# Designing a minibinder for NADPH-dependent 7-cyano-7-deazaguanine reductase

The target is bacterial NADPH-dependent 7-cyano-7-deazaguanine reductase.

Target sequence: MSERAKLDLFDNPHPERDYCITIKCPEFTSVCPRTGQPDFGEITIEYCPDKLCIELKSLKFYLQSYRNKGIFYEALTNDILNDLCNNSKPRWMKVTSRFKPRGGIITEVFAEYKADSPAQPVLRSSAKGESIQRRRKHPRRMVRRAGK

Starting binder sequence: EPEFDLNNEESYRAVQRLFYKLGYDKFDDLWQRLKKKYGGKSYEEYEDYEESMEEQKKIRNLIYNDPEFREAIRKAQ

Here is the predicted structure of the unmutated complex.
């Protein structure tokens, strides 16, 4: 789908314990694909590490790589979840994004991953894999519909 | 005046301050007027995703350098 800054990881110092790491990223922005304008928001990442923890400086640059990216909130939240899970393979992870949408309505998008078993390979989300390169047609709604 | 780009931290913070000062609706009103000024199309008028993103990036850069937008930025300091 797109090139992003590479995440760095480090060994989980306490793999014998299920503990939760919460990372709040209040200076997130991306570009609205409909209007072309910047959207400002917050990303919250919660995860239980298995073998690897996410290094925070690399995460900062990874999230900053969205600043000029035209992407819907639903796509970016799931893309972040997938990228983080594919790299860190946590026991579980939750990603929440929160933006101010039009008319004062606050939109939150929540995405969650749970490993089937902590000792088993992570199941990938499907057709996306490495993201489809963008020489293709508009992958969402190929036809616009009233009411959607 | 320096060129605005969200990868530049001063530009990012300046646009962020404007966005929070105006709120979404007033920011969107300003954006839509300037987008029309520079010939921006609605999302649905493009044939594919990459085309729409490239054109919108060009329009966004024009908006960031528009005198009215730059004045709004200065007032939001």
């Amino acid at each position: 789908m797109s090139e992003r800054a590479k995440l760095d990881l480090f060994d989980n110092p306490h793999p014998e314990r299920d503990y939760c790491i919460t990372i709040k990223c209040p200076e997130f922005t991306s570009v609205c694909p409909r209007t072309g304008q910047p959207d400002f928001g917050e990303i919250t990442i919660e995860y239980c590490p298995d073998k690897l923890c996410i290094e925070l400086k690399s995460l900062k640059f990874y999230l900053q790589s969205y600043r000029n990216k035209g992407i819907f909130y639903e796509a970016l939240t799931n893309d972040i979840l997938n990228d983080l899970c594919n790299n860190s393979k946590p026991r579980w992870m939750k990603v929440t994004s929160r933006f101010k949408p039009r008319g004062g309505i606050i939109t939150e998008v929540f995405a969650e991953y749970k490993a089937d078993s902590p000792a088993q390979p992570v199941l990938r989300s499907s057709a996306k894999g490495e993201s489809i390169q963008r020489r293709r047609k508009h992958p969402r709604r190929m036809v616009r519909r009233a009411g959607k | 005046e320096p060129e605005f780009d969200l990868n530049n931290e001063e530009s990012y913070r300046a646009v962020q301050r404007l966005f929070y000062k105006l709120g979404y609706d007033k920011f969107d009103d300003l954006w839509q007027r300037l987008k029309k000024k520079y010939g921006g199309k609605s999302y649905e008028e493009y044939e594919d995703y990459e085309e729409s993103m490239e054109e919108q990036k060009k329009i966004r850069n024009l908006i960031y350098n528009d005198p009215e937008f730059r004045e709004a930025i200065r007032k939001a300091q």

Every structure and outcome here comes from computational prediction, and none has been measured in an assay.

## The binder's loops and helix 2

Round 1. Would L6->A/K35->L be a step backward for this binder?

Prediction: Yes, binding worsens. In the starting design, loop residue L6 rests against target R67, while K35 in helix 2 hydrogen-bonds to the backbone of target R34 and T35. Alanine offers less surface, and leucine's side chain cannot donate a hydrogen bond. Either loss could matter, but the variant cannot be placed reliably on the target, so its contacts are unknown. The starting design remains the current lead.

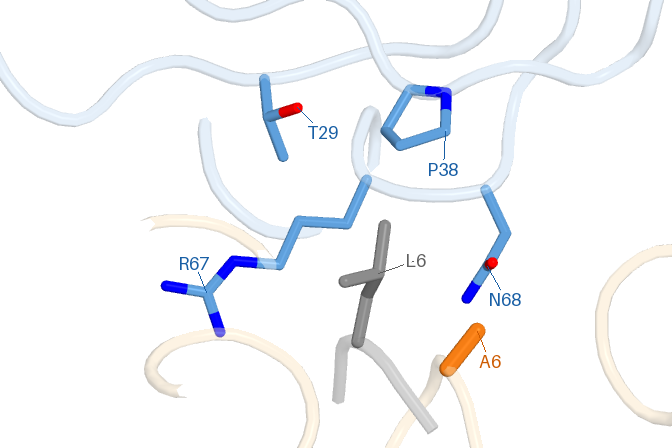
L6->A near target T29, P38, R67 and N68, with the old side chain gray, the new one orange and target residues blue. Each close-up shows one of several predicted models, with close polar atoms joined by dashes; some don't hold up in repeat predictions, and the text doesn't count them.

Round 2. Does D48->P render the binder less effective at binding the target?

Prediction: Yes, less effective. Loop residue D48 only grazes target H138, and proline makes no lasting contact. Nearby, binder Y43 trades target P33 and R34 for T35, and binder D28 loses its hydrogen bond to target Q37. Proline restricts the backbone, so it may reshape the loop that positions Y43. The substitution is dropped.

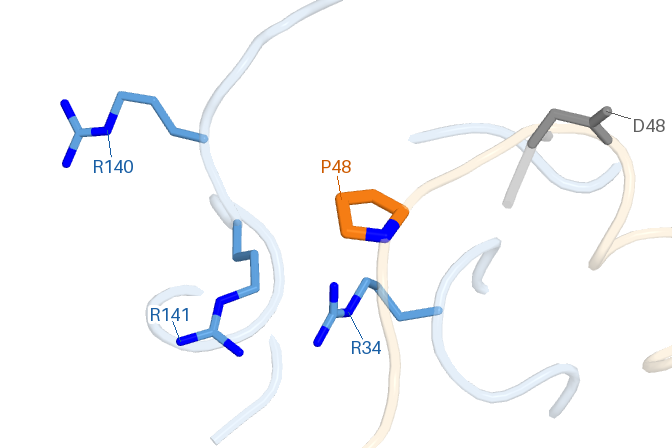
D48->P near target R34, R140 and R141, with the old binder overlaid on the new pose.

Round 3. In the same binder loop, does E47->K weaken binding?

Prediction: No, binding looks unaffected. Neither glutamate nor lysine holds a consistent contact with the target, which probably explains why reversing the charge matters so little. The current lead keeps E47.

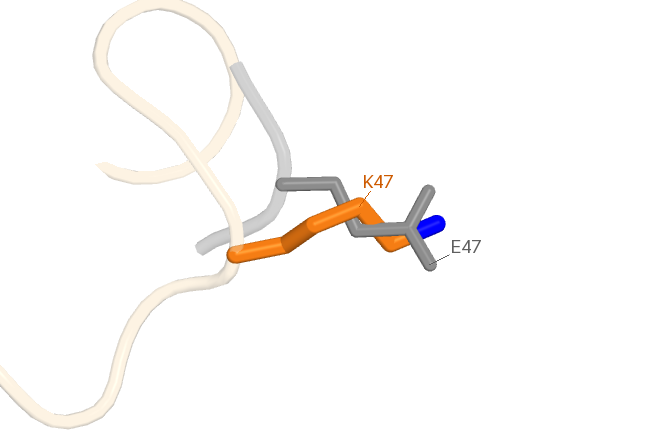
E47->K, with no target residue close enough to draw.

## The helices facing target P33, F40 and R102

Round 4. Would M53->Q set this binder back?

Prediction: No, it is a step forward. M53 in helix 3 lies against target P33 and G70. Glutamine gives up G70 but stays against P33 and hydrogen-bonds to its backbone, while binder Y49 also settles onto that proline. An amide of about methionine's length seems to suit this target loop, whose backbone carbonyl can accept a hydrogen bond. This variant becomes the current lead.

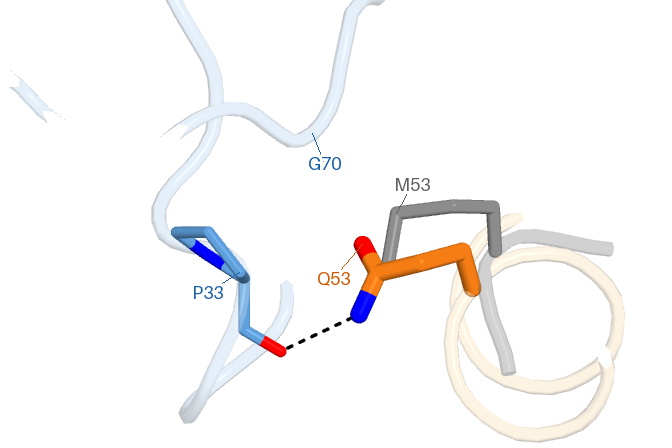
M53->Q beside target P33 and G70.

Round 5. Does F19->I/K35->A make the binder less effective?

Prediction: Yes, less effective. F19 in helix 1 touches target F40 and K100, whereas the smaller isoleucine reaches only F40. Alanine at binder position 35 forfeits lysine's hydrogen bond to the backbone of target T35. Elsewhere, binder L6 gains contacts, but binder Y12 leaves target T29. Both shortened side chains lose a partner, so the cost cannot be assigned to either. Neither is kept.

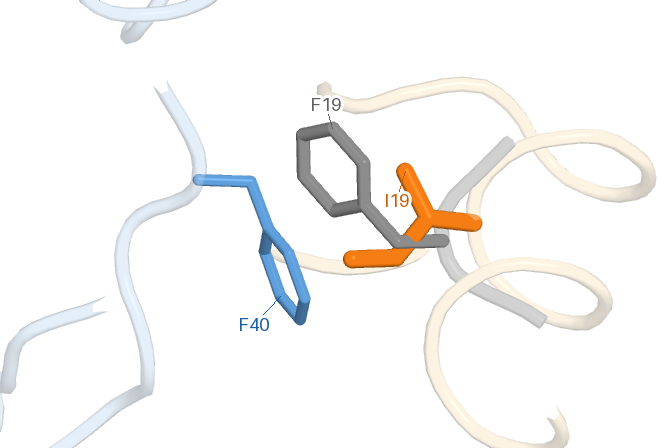
F19->I beside target F40, with the old binder overlaid on the new pose.

Round 6. Does E9->D/Y24->D weaken binding?

Prediction: No, it strengthens it. In helix 1, E9 forms a salt bridge with target R67. The shorter D9 keeps it, adding a salt bridge to K60 and a hydrogen bond to Q64 on the same helical patch of the target. In helix 2, Y24 leans on target R102, whereas D24 fits against P101 and R102 and hydrogen-bonds to the backbone of target G103 and G104.

Aspartate plausibly suits both sites, meeting positive charges at one and the backbone NH groups of a glycine-rich loop at the other. Their separate contributions are unknown, and both substitutions join the current lead.

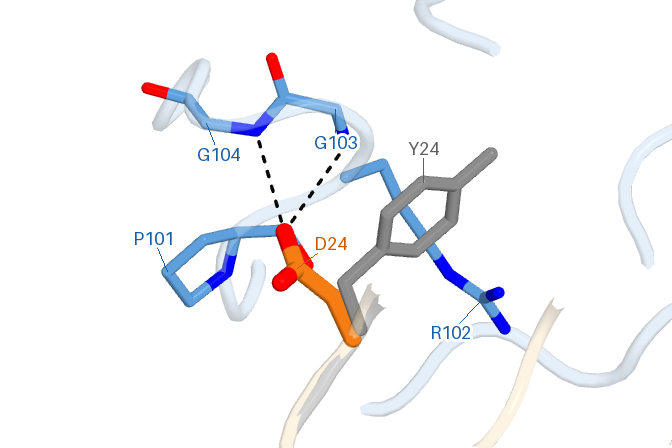
Y24->D beside target P101, R102, G103 and G104, with the old binder overlaid on the new pose.

## The target's P33–G36 stretch and its surroundings

Round 7. Would Q56->R be a step backward?

Prediction: Yes, binding worsens. Q56 in helix 3 sits against target G36 and hydrogen-bonds to the backbone of target P33 and R34. Arginine finds no stable partner, the binder shifts, and its Q53 and Y49 lose their hydrogen bonds to target P33 and G70, respectively. The longer, charged side chain apparently cannot reproduce glutamine's fit. Q56 stays.

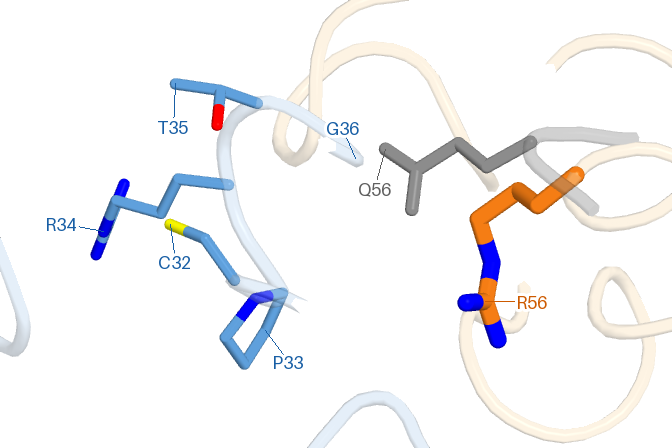
Q56->R beside target C32, P33, R34, T35 and G36.

Round 8. Does D48->S leave the binder less effective at binding the target?

Prediction: No, equally effective. In the current lead, loop residue D48 touches target R136, a contact that serine lacks and that seems dispensable. This supports the idea that proline's cost in round 2 comes from its backbone constraint. The current lead is unchanged.

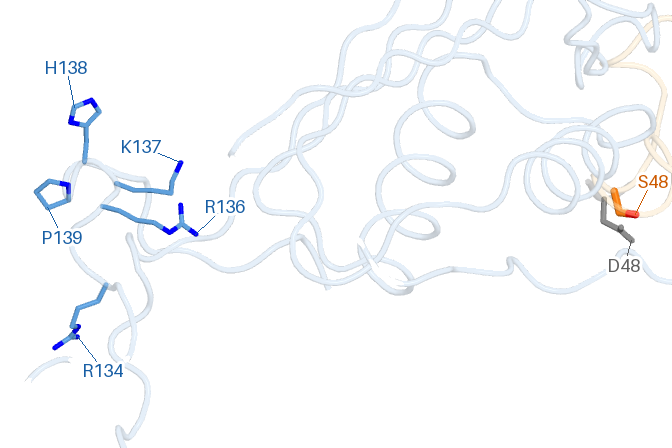
D48->S near target R134, R136, K137, H138 and P139.

Round 9. Does K35->R weaken binding?

Prediction: Yes, it does. Arginine preserves the hydrogen bond from helix 2 to the backbone of target T35 and adds packing there. Binder W31 and Q56 gain hydrogen bonds to the target backbone, while binder F19 parts from target R102. These contacts do not readily explain the decline. Lysine is retained.

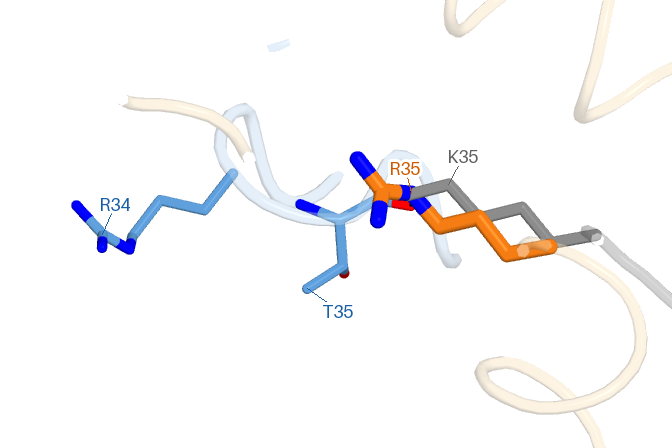
K35->R beside target R34 and T35.

Round 10. Would Q16->Y be a step backward for this binder?

Prediction: No, more like standing still. Q16 in helix 1 rests on target F40, and tyrosine does the same while also reaching target K100. There appears to be room for a ring here, but little reward for it. The current lead keeps Q16.

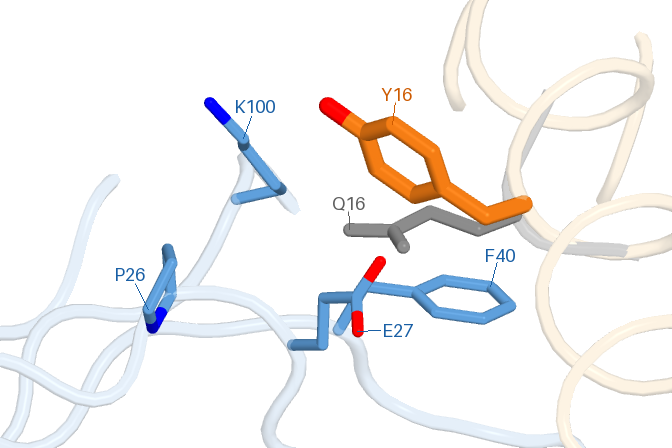
Q16->Y near target P26, E27, F40 and K100.

Round 11. Does Q56->S render the binder less effective?

Prediction: Yes, less effective. Serine merely brushes target V31 and G36, and glutamine's hydrogen bonds to the backbone of target P33 and R34 disappear. The binder moves, gaining some contacts elsewhere, but target P33 loses its hydrogen bond from binder Q53 and its packing with binder Y49. Serine is polar but probably too short to span the gap. It is set aside.

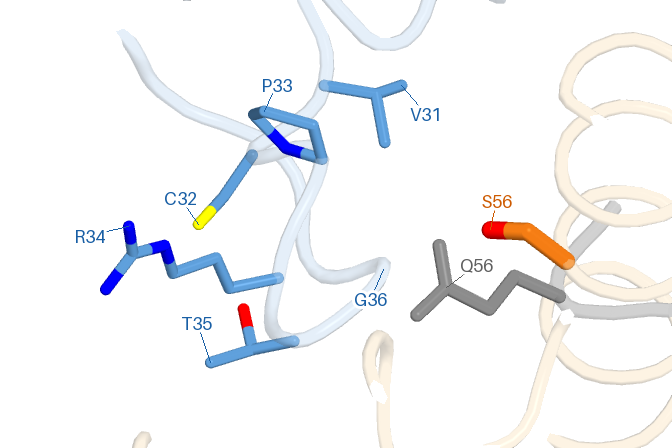
Q56->S beside the target stretch from V31 to G36.

Round 12. Does Y43->F/Q53->N weaken binding?

Prediction: Yes, it does. Without its hydroxyl, the ring at binder loop position 43 still lies against target P33 and R34 but no longer touches P139. In helix 3, the shorter N53 moves its packing and hydrogen bond from target P33 to G70, and binder Q56 switches a hydrogen bond from target R34 to G36. Leaving P33 may be costly, though the missing hydroxyl could also contribute. Both substitutions are discarded.

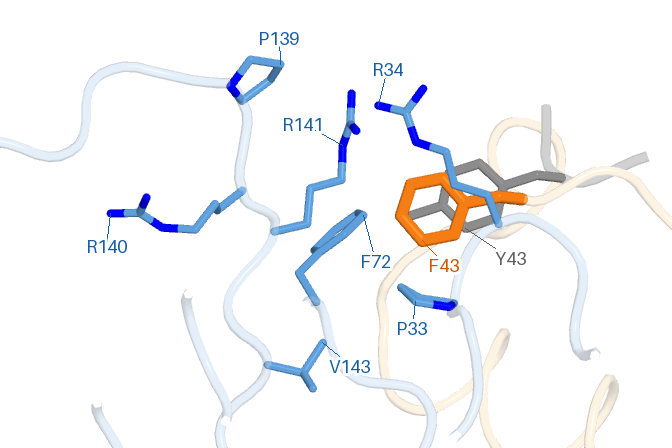
Y43->F among target residues including P33, R34, F72 and P139.

Round 13. Would Q56->A set the binder back?

Prediction: Yes, binding worsens greatly. Alanine's methyl group cannot replace glutamine's hydrogen bonds to target P33 and R34, and the packing against G36 goes too. Binder Y49 leaves target P33, and binder Q53 redirects its hydrogen bond to target G70. Arginine, serine and alanine all disrupt Q53's bond to P33, suggesting that Q56 both holds the target loop and helps align its neighbor. The current lead stands.

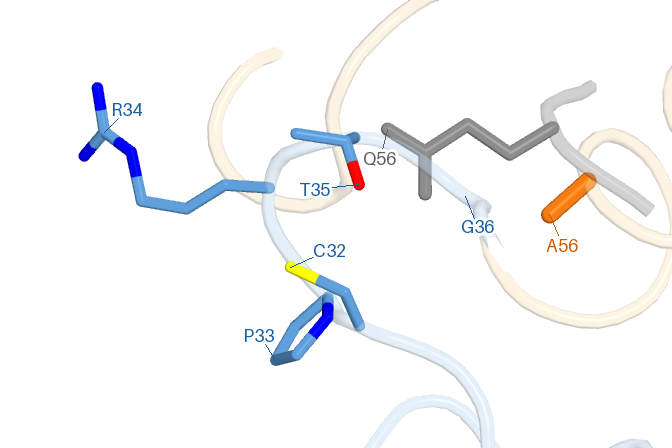
Q56->A beside target C32, P33, R34, T35 and G36.

## Around target Q37, F40 and E27

Round 14. Does D28->E make the binder less effective at binding the target?

Prediction: No, more effective. D28 in helix 2 hydrogen-bonds to target Q37. Glutamate instead lies along Q37 and forms a salt bridge with target R102, probably thanks to the reach of its extra methylene. Binder F27 gains packing with target Q37, and binder W31 a hydrogen bond to the backbone of target T35. These gains apparently outweigh the contacts lost by binder F19, Y49 and Q56. E28 enters the current lead.

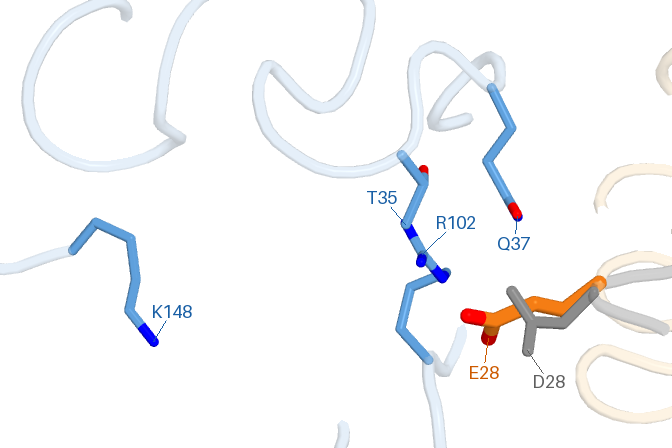
D28->E near target T35, Q37, R102 and K148.

Round 15. Does F19->Y/Y64->K weaken binding?

Prediction: Yes, severely. In helix 1, Y19 keeps phenylalanine's contacts with target F40 and K100 and adds a hydrogen bond to the backbone of target P101. In helix 3, Y64 only skims target P38, and K64 has no lasting contact. Such modest changes do not account for so large a decline. The pair is rejected.

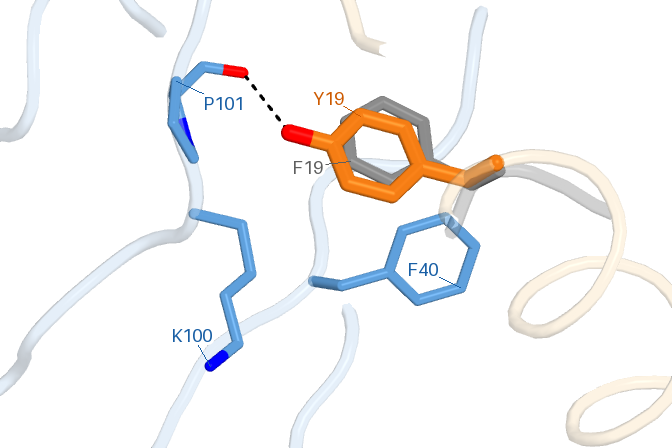
F19->Y beside target F40, K100 and P101.

Round 16. Would R13->G be a step backward?

Prediction: Yes, binding worsens. R13 in helix 1 lies against target E27 and forms a salt bridge with it, and glycine does neither. The lost charge pair is a likely cause, and glycine's flexibility may also loosen the helix. R13 stays.

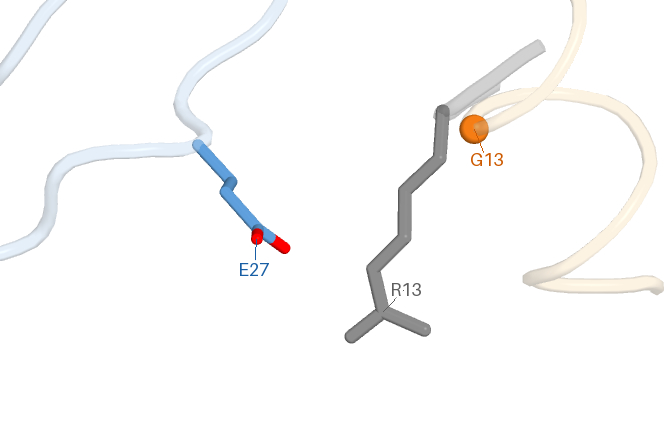
R13->G beside target E27.

Round 17. Does F19->Y alone render the binder less effective?

Prediction: No, equally effective. Tyrosine stays on target F40 and exchanges contact with target K100 for a hydrogen bond to the backbone of P101, apparently an even trade. The decline in round 15 therefore points to Y64->K, alone or in combination. Binder Y64 may support the binder's own fold, though the target contacts cannot establish that. The current lead keeps F19.

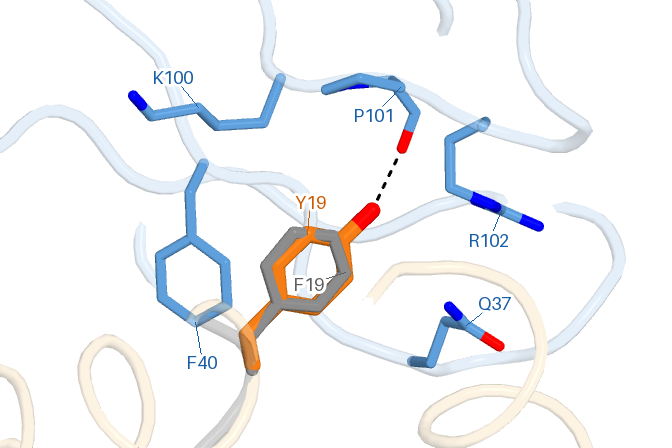
F19->Y near target Q37, F40, K100, P101 and R102.

## The whole interface

The best design carries E9->D/Y24->D/D28->E/M53->Q. It is predicted to bind far better than the starting design, and its interface is modelled with confidence.

Final binder sequence: EPEFDLNNDESYRAVQRLFYKLGDDKFEDLWQRLKKKYGGKSYEEYEDYEESQEEQKKIRNLIYNDPEFREAIRKAQ

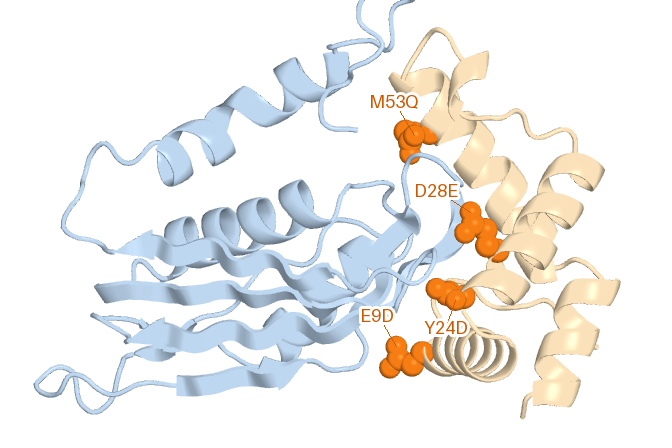
The final complex, with the target pale blue, the binder pale orange and the side chains that differ from the start as orange spheres.

Along the target's P33–G36 stretch, the predictions favor hydrogen-bond donors sized to meet the backbone: glutamine at binder positions 53 and 56, and lysine over arginine at 35. Binder F27, W31, Y43 and Y49 supply aromatic packing between target P33 and P38, although their individual importance is untested.

Elsewhere, the predictions favor complementary charges with suitable reach: binder E28 for target R102, and binder R13 for target E27. Aspartates at binder positions 9 and 24 are favored as a pair, one facing target K60, Q64 and R67, the other the backbone of target G103 and G104. Phenylalanine and tyrosine serve about equally at binder position 19, against target F40, and binder positions 16, 47 and 48 tolerate some change without benefit.

In the binder, the predictions argue against proline at 48, glycine at 13 and, less certainly, lysine at 64. Most consistently, they disfavor exchanging Q56 for a side chain that no longer engages the target's backbone.